Interviewer: What is the target?

Designer: A STAS domain-containing protein from Pseudonocardia, possibly just one domain of it. The binder is a nanobody.

Interviewer: Here is the target sequence: MDDRDAKVVALPSLREYPGGTPLELRAVRPVPWLALLLMAGEIDLTNCFEMGSWVESHAADRVVVDLTCVELLAACGARRLAEAQETFRRRGSEMRVVVSGDPLQEQLLRVVGSFDLHGSVASACRER

And the starting nanobody: EVQLVESGGGLVQAGGSLRLSCVASGISLEGNVNAWYRQPPGNERDWVATIWGELLFYADSVKGRFTVSRDNAKNTLYLQMNSLEPEDTATYYCWDVTEDIWGQGTLVTVSS

Predicted structure:
Amino acid sequence: MDDRDAKVVALPSLREYPGGTPLELRAVRPVPWLALLLMAGEIDLTNCFEMGSWVESHAADRVVVDLTCVELLAACGARRLAEAQETFRRRGSEMRVVVSGDPLQEQLLRVVGSFDLHGSVASACRER
Amino acid sequence: EVQLVESGGGLVQAGGSLRLSCVASGISLEGNVNAWYRQPPGNERDWVATIWGELLFYADSVKGRFTVSRDNAKNTLYLQMNSLEPEDTATYYCWDVTEDIWGQGTLVTVSS
Repeated sequence: MDDRDAKVVALPSLREYPGGTPLELRAVRPVPWLALLLMAGEIDLTNCFEMGSWVESHAADRVVVDLTCVELLAACGARRLAEAQETFRRRGSEMRVVVSGDPLQEQLLRVVGSFDLHGSVASACRER
Repeated sequence: EVQLVESGGGLVQAGGSLRLSCVASGISLEGNVNAWYRQPPGNERDWVATIWGELLFYADSVKGRFTVSRDNAKNTLYLQMNSLEPEDTATYYCWDVTEDIWGQGTLVTVSS
């Protein structure tokens, strides 16, 4: 039995959806207590539920959601992330968010929830 | 073909040192997350250390004794193991976490 299949999900390639916006989701576990969730593309009504469910499916002491390559974050996506953060809090986990540097993305996240925002993956993942 | 090949394992007395190497071919380690894991006889694979850019992480059981490093020019991941204990006996594996590629392992046996 290959234990790697139990701990790390195979990463999908970026795909373009007919009539929708492309969204690529990747999960990486640099250490056992940290799940790094990478997103690239656009998050909107066509995919925000799937994105939120995928985020919530990960278990770790710390979950870091990296939005640096997210070109568009709609309010529905930000609300799904706020719901995921509450789910993690109830599980005894923490969630951190890495912002892209786009002021509109950061403002939306601040309006929607009380996220722990970071300017870099290194800042969000540092032990201290 | 993409491969990670570990070497440097062997038999060593408690208190001794070993340096493990993991040479990558077919992929570049630079910029990736790389880790060492170990599997003691009859047990599950345990995390040992991770290198990720300038971030270094260690399992509590090896902090202060083991050092992970990477030479990007040689495309090689290293694990320097000092003050070895019998409990460090295991097959050691390197893992490119980013590409999800494992090596085949190198056996380290620490005798008392």

Where is the site?

Designer: Numbering sequentially along each chain, it spans the target's Lys7–Ala10 and Arg29–Trp33 loops, strand residues Arg26, Val28 and Leu36, and a helix bearing Val121, Ala122 and Cys125, followed by Arg126 and Glu127. All structures and binding changes here are computed, not measured. Each step is compared with the template, the best design so far.

Interviewer: The binder's Leu55, in CDR2, rests against the target's Arg126. What does Leu55→Ile do?

Designer: The swap is predicted to be deleterious. The binder shifts, and isoleucine meets the target's Ala122 instead. Branching nearer the backbone may fit this spot less well.

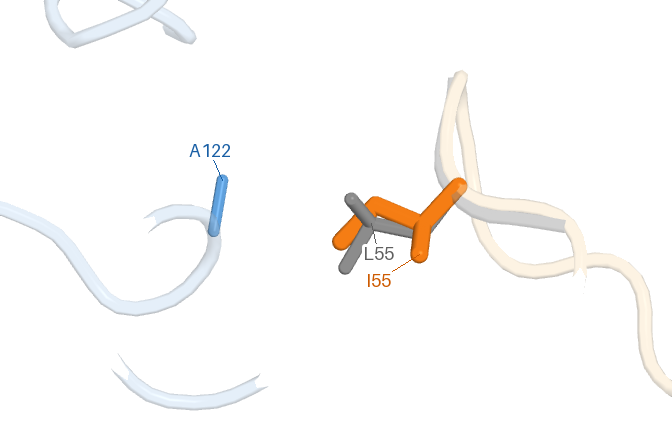
Leu55→Ile near target Ala122, with the old side chain gray, the new one orange and target residues blue. Each close-up shows one of several predicted models, with close polar atoms joined by dashes; the description keeps to bonds found in a majority of the models.

Interviewer: In CDR3, Val97 grazes the target's Val28, Arg29 and Pro30. How about Val97→Ile?

Designer: That is predicted to be neutral. Isoleucine settles against Pro30, but the extra nonpolar contact apparently adds little, so valine stays.

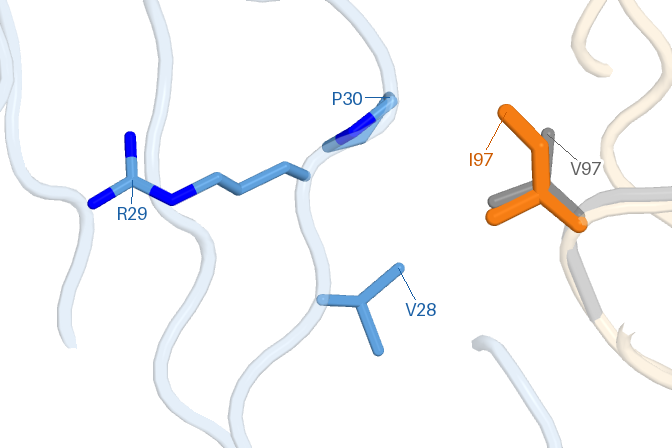
Val97→Ile beside target Val28, Arg29 and Pro30.

Interviewer: And Val33→Ile in CDR1, where valine lies against the target's Pro30?

Designer: It is expected to enhance affinity. Isoleucine keeps Pro30 and also reaches the target's Val9, so its extra carbon probably helps bridge the two loops. Ile33 enters the template.

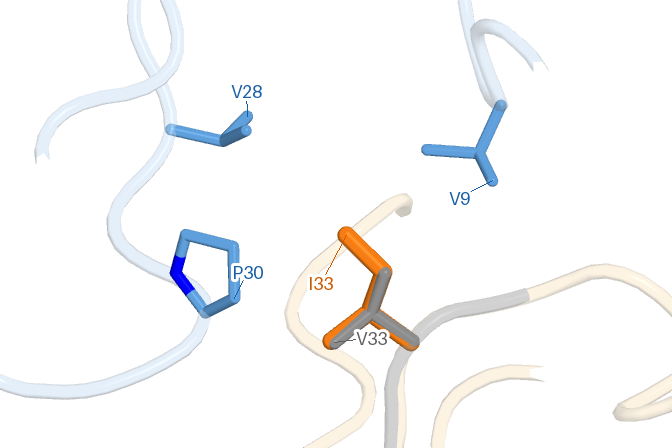
Val33→Ile with target Val9, Val28 and Pro30.

Interviewer: Trp52 in CDR2 contacts the target's Pro30, Leu36, Val121 and Cys125. What happens with Trp52→Lys?

Designer: The prediction is strongly deleterious, and the binder can no longer be placed reliably. That patch is nonpolar, and burying a charge there is probably costly.

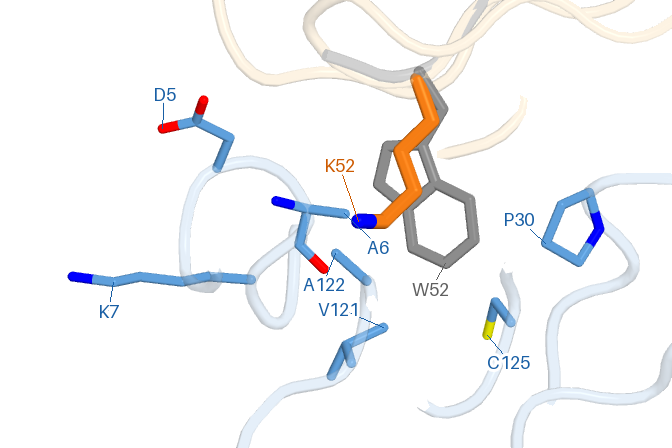
Trp52→Lys laid onto the earlier pose, near target Pro30, Val121 and Cys125.

Interviewer: The binder's Thr50 hydrogen-bonds to the backbone of target Pro30 and touches Val31. What of Thr50→Asn?

Designer: Expect a large reduction in affinity. Asparagine retains both interactions, so its own contacts don't explain the result. Elsewhere, binder Phe57 gains target Cys125, but Ile33 loses Val9, and binder Thr98 loses its backbone hydrogen bond to target Arg26. The amide may disturb how the binder sits.

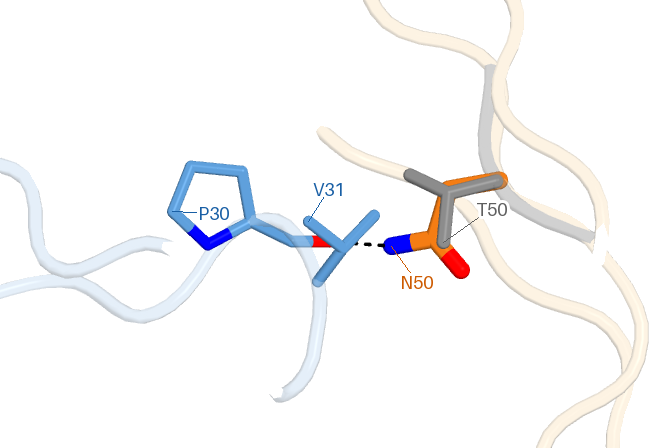
Thr50→Asn beside target Pro30 and Val31.

Interviewer: In this template, Val97 brushes the target's Val28 and Arg29. How does Val97→Thr fare?

Designer: It is predicted to reduce affinity. Threonine holds no lasting contact with the target. Since it is shaped much like valine, the likely cost is exchanging a methyl for a hydroxyl.

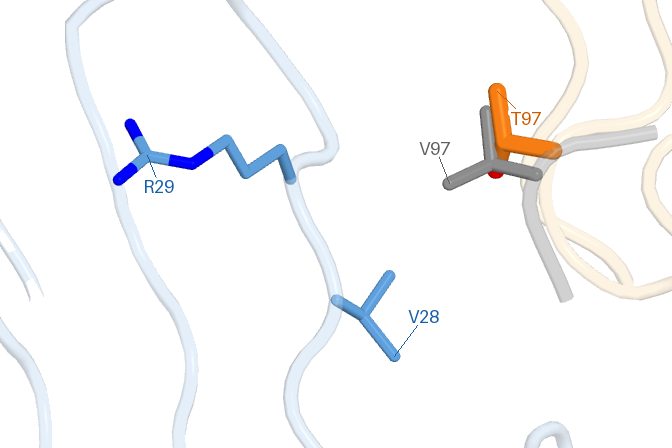
Val97→Thr near target Val28 and Arg29.

Interviewer: And Val97→Asp, replacing those same light contacts?

Designer: That swap is predicted to be severely deleterious. Aspartate only skims Val28, the binder moves, and Ile33 loses the target's Val9. No salt bridge to Arg29 appears, so the charge may pay for shedding water without gaining a partner.

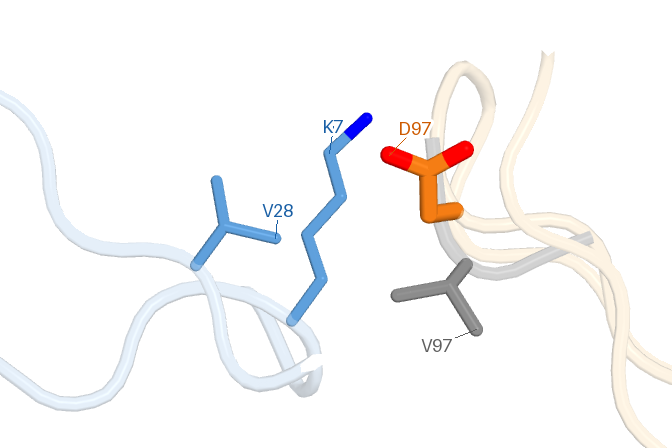
Val97→Asp with target Lys7 and Val28.

Interviewer: Gly31 in CDR1 makes faint contact with the target's Val9. What does Gly31→Asn bring?

Designer: Affinity is expected to stay about the same. Asparagine runs along the target from Lys7 to Ala10, probably too loosely to matter. The template keeps glycine.

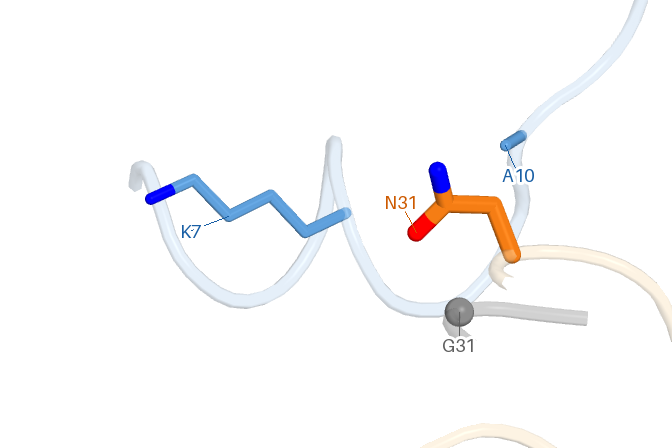
Gly31→Asn beside target Lys7 and Ala10.

Interviewer: The binder's Leu55 now lies against both Ala122 and Arg126 of the target. What about Leu55→Glu?

Designer: A steep fall in affinity is expected. Glutamate finds no stable contact, the binder shifts, and the salt bridge from binder Lys63 to target Glu127 disappears. Despite the nearby arginine, this position seems to need leucine's nonpolar shape.

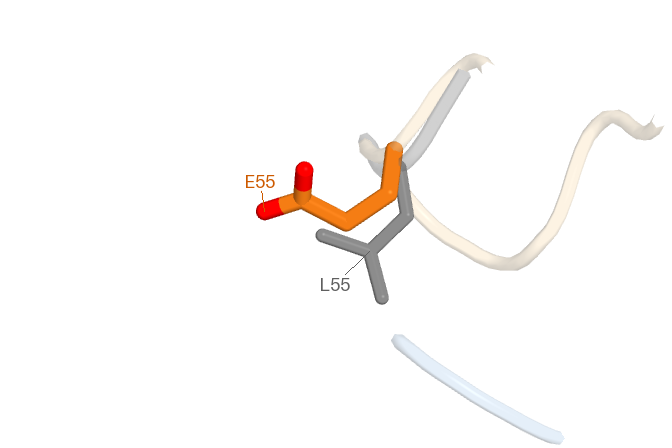
Leu55→Glu, with no target residue close enough to be drawn.

Interviewer: Consider Trp52→Asn, at the residue covering the target's Pro30, Leu36, Val121 and Cys125.

Designer: It is predicted to be highly deleterious, with no trustworthy binding arrangement emerging. Asparagine is uncharged, so polarity even without charge seems to suit this patch poorly.

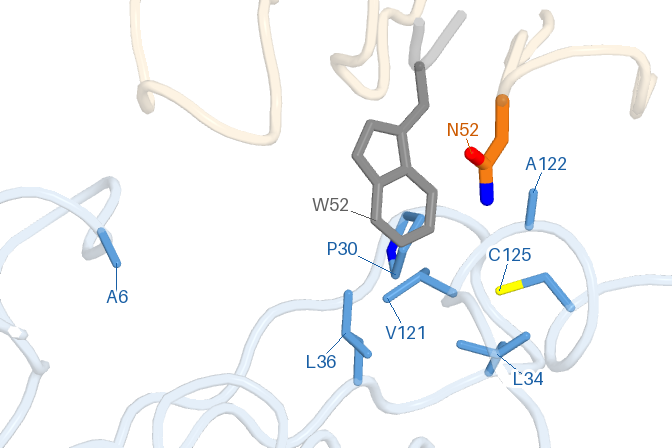
Trp52→Asn near target Pro30, Leu36, Val121 and Cys125.

Interviewer: Gly53 in CDR2 has no persistent target contact. What does Gly53→Ser change?

Designer: The predicted effect is neutral. Serine hydrogen-bonds to the target's Asp5, while binder Ile33 loses Val9. The two may offset each other, or an exposed hydrogen bond may simply be worth little against water.

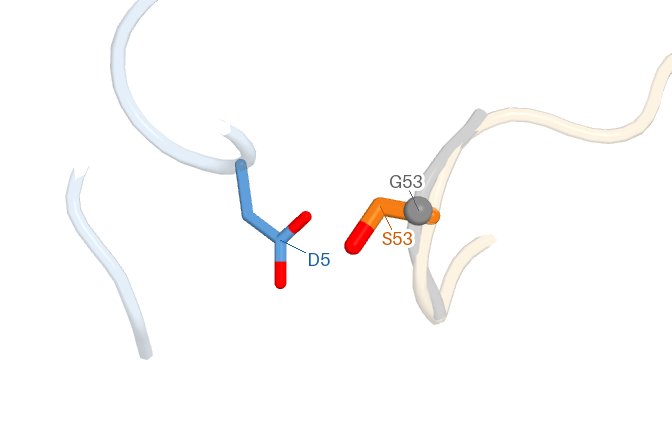
Gly53→Ser beside target Asp5.

Interviewer: Phe57, also in CDR2, sits against the target's Val31, Trp33 and Glu127. How does Phe57→Leu do?

Designer: It is expected to reduce affinity sharply. Leucine keeps only Val31. Binder Trp52 picks up target Leu34, but Leu55 loses Ala122 and the Lys63–Glu127 salt bridge breaks. Leucine's forked shape may unsettle the surrounding interface.

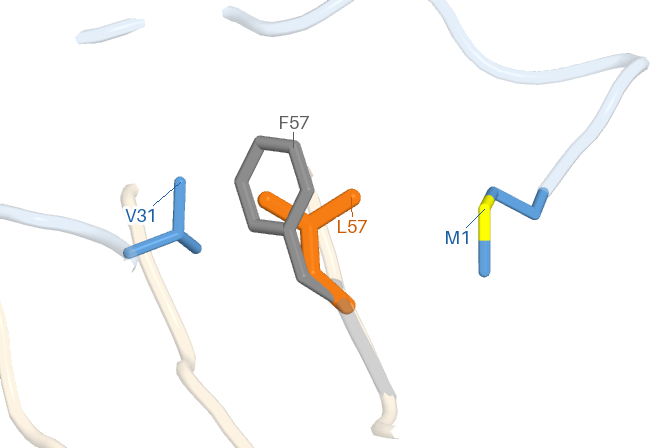
Phe57→Leu with target Met1 and Val31.

Interviewer: What about Gly53→Ala, where glycine makes no regular contact?

Designer: This is predicted to be neutral. Alanine doesn't engage the target either, and Ile33 again loses target Val9. As it fares like serine, the hydrogen bond to Asp5 probably contributes little. Glycine remains.

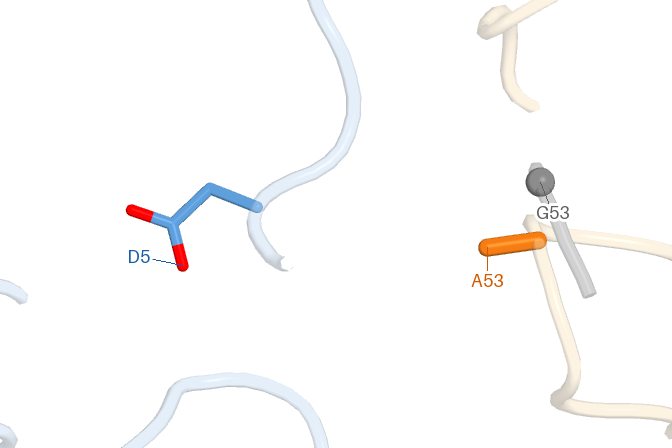
Gly53→Ala near target Asp5.

Interviewer: And Trp52→Ser, replacing the ring against the target's Pro30, Leu36, Val121 and Cys125?

Designer: Predicted affinity is greatly reduced. Serine has no consistent contact, and the binder repositions. Its Thr50 leans onto target Pro30, but the Ile33–Val9 contact and Lys63–Glu127 salt bridge are lost. A small polar residue probably leaves the patch unfilled.

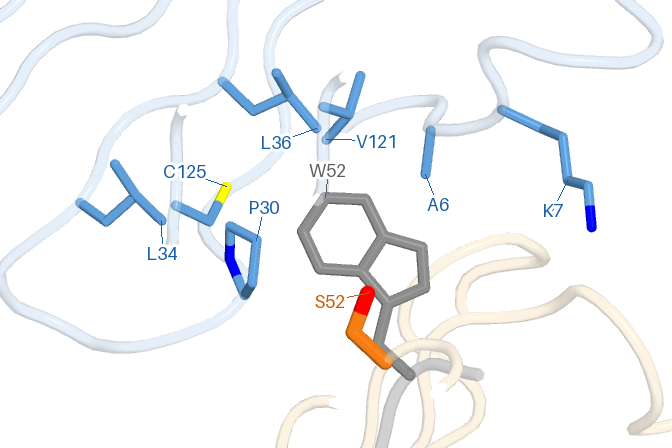
Trp52→Ser near target Pro30, Leu36, Val121 and Cys125.

Interviewer: What does Trp52→Leu do against that same patch?

Designer: The swap is predicted to be beneficial, and Leu52 joins Ile33 in the template. Leucine keeps the target's Pro30 and Cys125, trading Leu36 and Val121 for Val8 and Ala122. Binder Phe57 also gains Cys125, although the Lys63–Glu127 salt bridge goes. The patch apparently needs a well-fitting hydrophobic group, with no requirement for a ring, and that salt bridge looks dispensable.

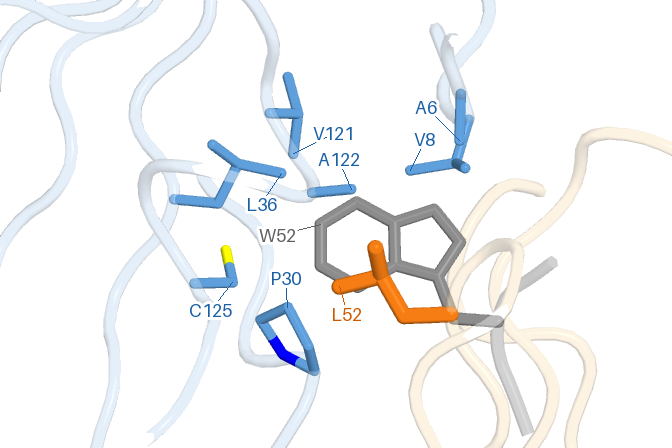
Trp52→Leu among target Val8, Pro30, Ala122 and Cys125.

Interviewer: The binder's Val97 now lightly touches the target's Arg26, Val28, Arg29 and Pro30. What about Val97→Gln?

Designer: Affinity is expected to be reduced. Glutamine presses against Val28 and Arg29 and hydrogen-bonds to the Arg29 backbone, yet binder Leu52 loses target Ala122. More local contact is no guarantee: with threonine and aspartate, this suggests the position prefers a nonpolar side chain.

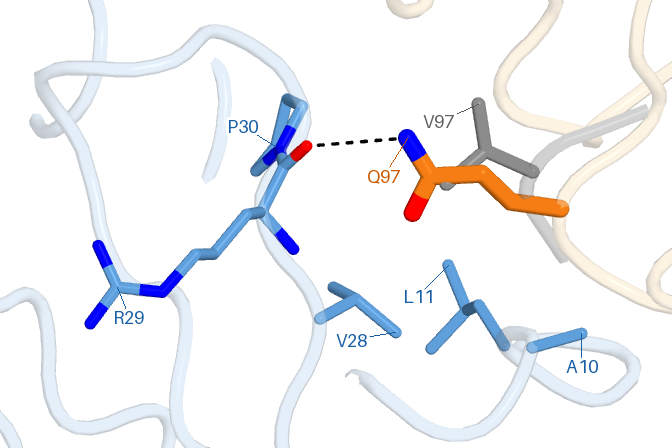
Val97→Gln beside target Val28, Arg29 and Pro30.

Interviewer: The binder's Phe57 now meets the target's Val31, Trp33, Cys125 and Glu127. How does Phe57→Met fare?

Designer: It is predicted to be neutral, so phenylalanine stays. Methionine keeps only Val31, as leucine did, so those contacts don't explain their different outcomes. Its flexible chain may fit more easily, though the template has also changed in between.

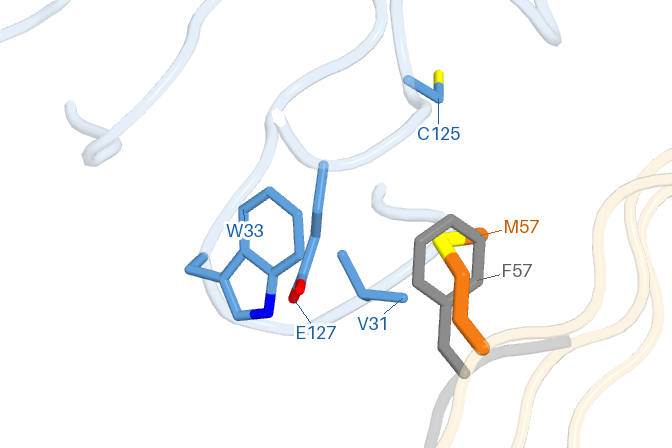
Phe57→Met with target Val31, Trp33, Cys125 and Glu127.

Interviewer: Which design comes out best overall?

Designer: The one carrying Val33→Ile and Trp52→Leu. It is expected to bind much more strongly than the start, and its interface is confidently predicted.

Its sequence is: EVQLVESGGGLVQAGGSLRLSCVASGISLEGNINAWYRQPPGNERDWVATILGELLFYADSVKGRFTVSRDNAKNTLYLQMNSLEPEDTATYYCWDVTEDIWGQGTLVTVSS

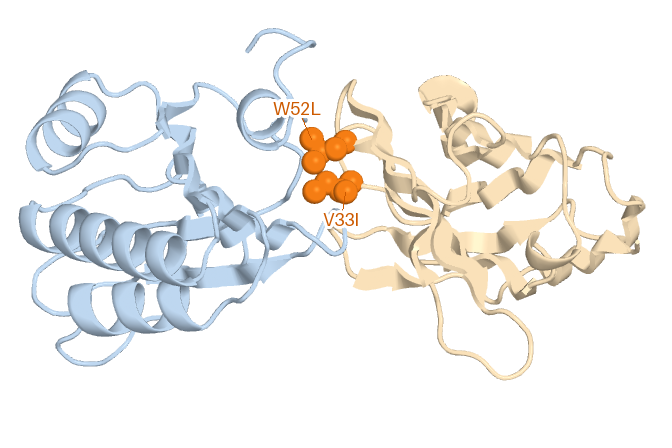
The final complex, with the target pale blue, the binder pale orange and the side chains changed from the start as orange spheres.

Interviewer: So what does this target want from a binder?

Designer: The predictions favor well-fitted nonpolar side chains around the target's Pro30 and the helix carrying Cys125. Binder Ile33 spans Val8, Val9 and Pro30, while Leu52 links Val8 and Pro30 to Ala122 and Cys125. Position 55 favors leucine, against Ala122, Cys125 and Arg126. Position 57, by Val31 and Trp33, takes phenylalanine or methionine, and position 97 takes valine or isoleucine.

They also favor keeping binder Thr50, with its hydrogen bond to the Pro30 backbone. Further support comes from binder residues never varied here: Trp47 lies against target Val31 and Pro32, Glu54 forms a salt bridge with Arg126, and Thr98 touches Val9 and makes a backbone hydrogen bond to Arg26. Binder positions 31 and 53 tolerate the small residues tried, without predicted gain.

The predictions argue against polar or charged side chains at binder positions 52 and 97, glutamate at 55 and asparagine at 50. Shape matters too, so even hydrophobic swaps such as isoleucine at 55 and leucine at 57 are best avoided.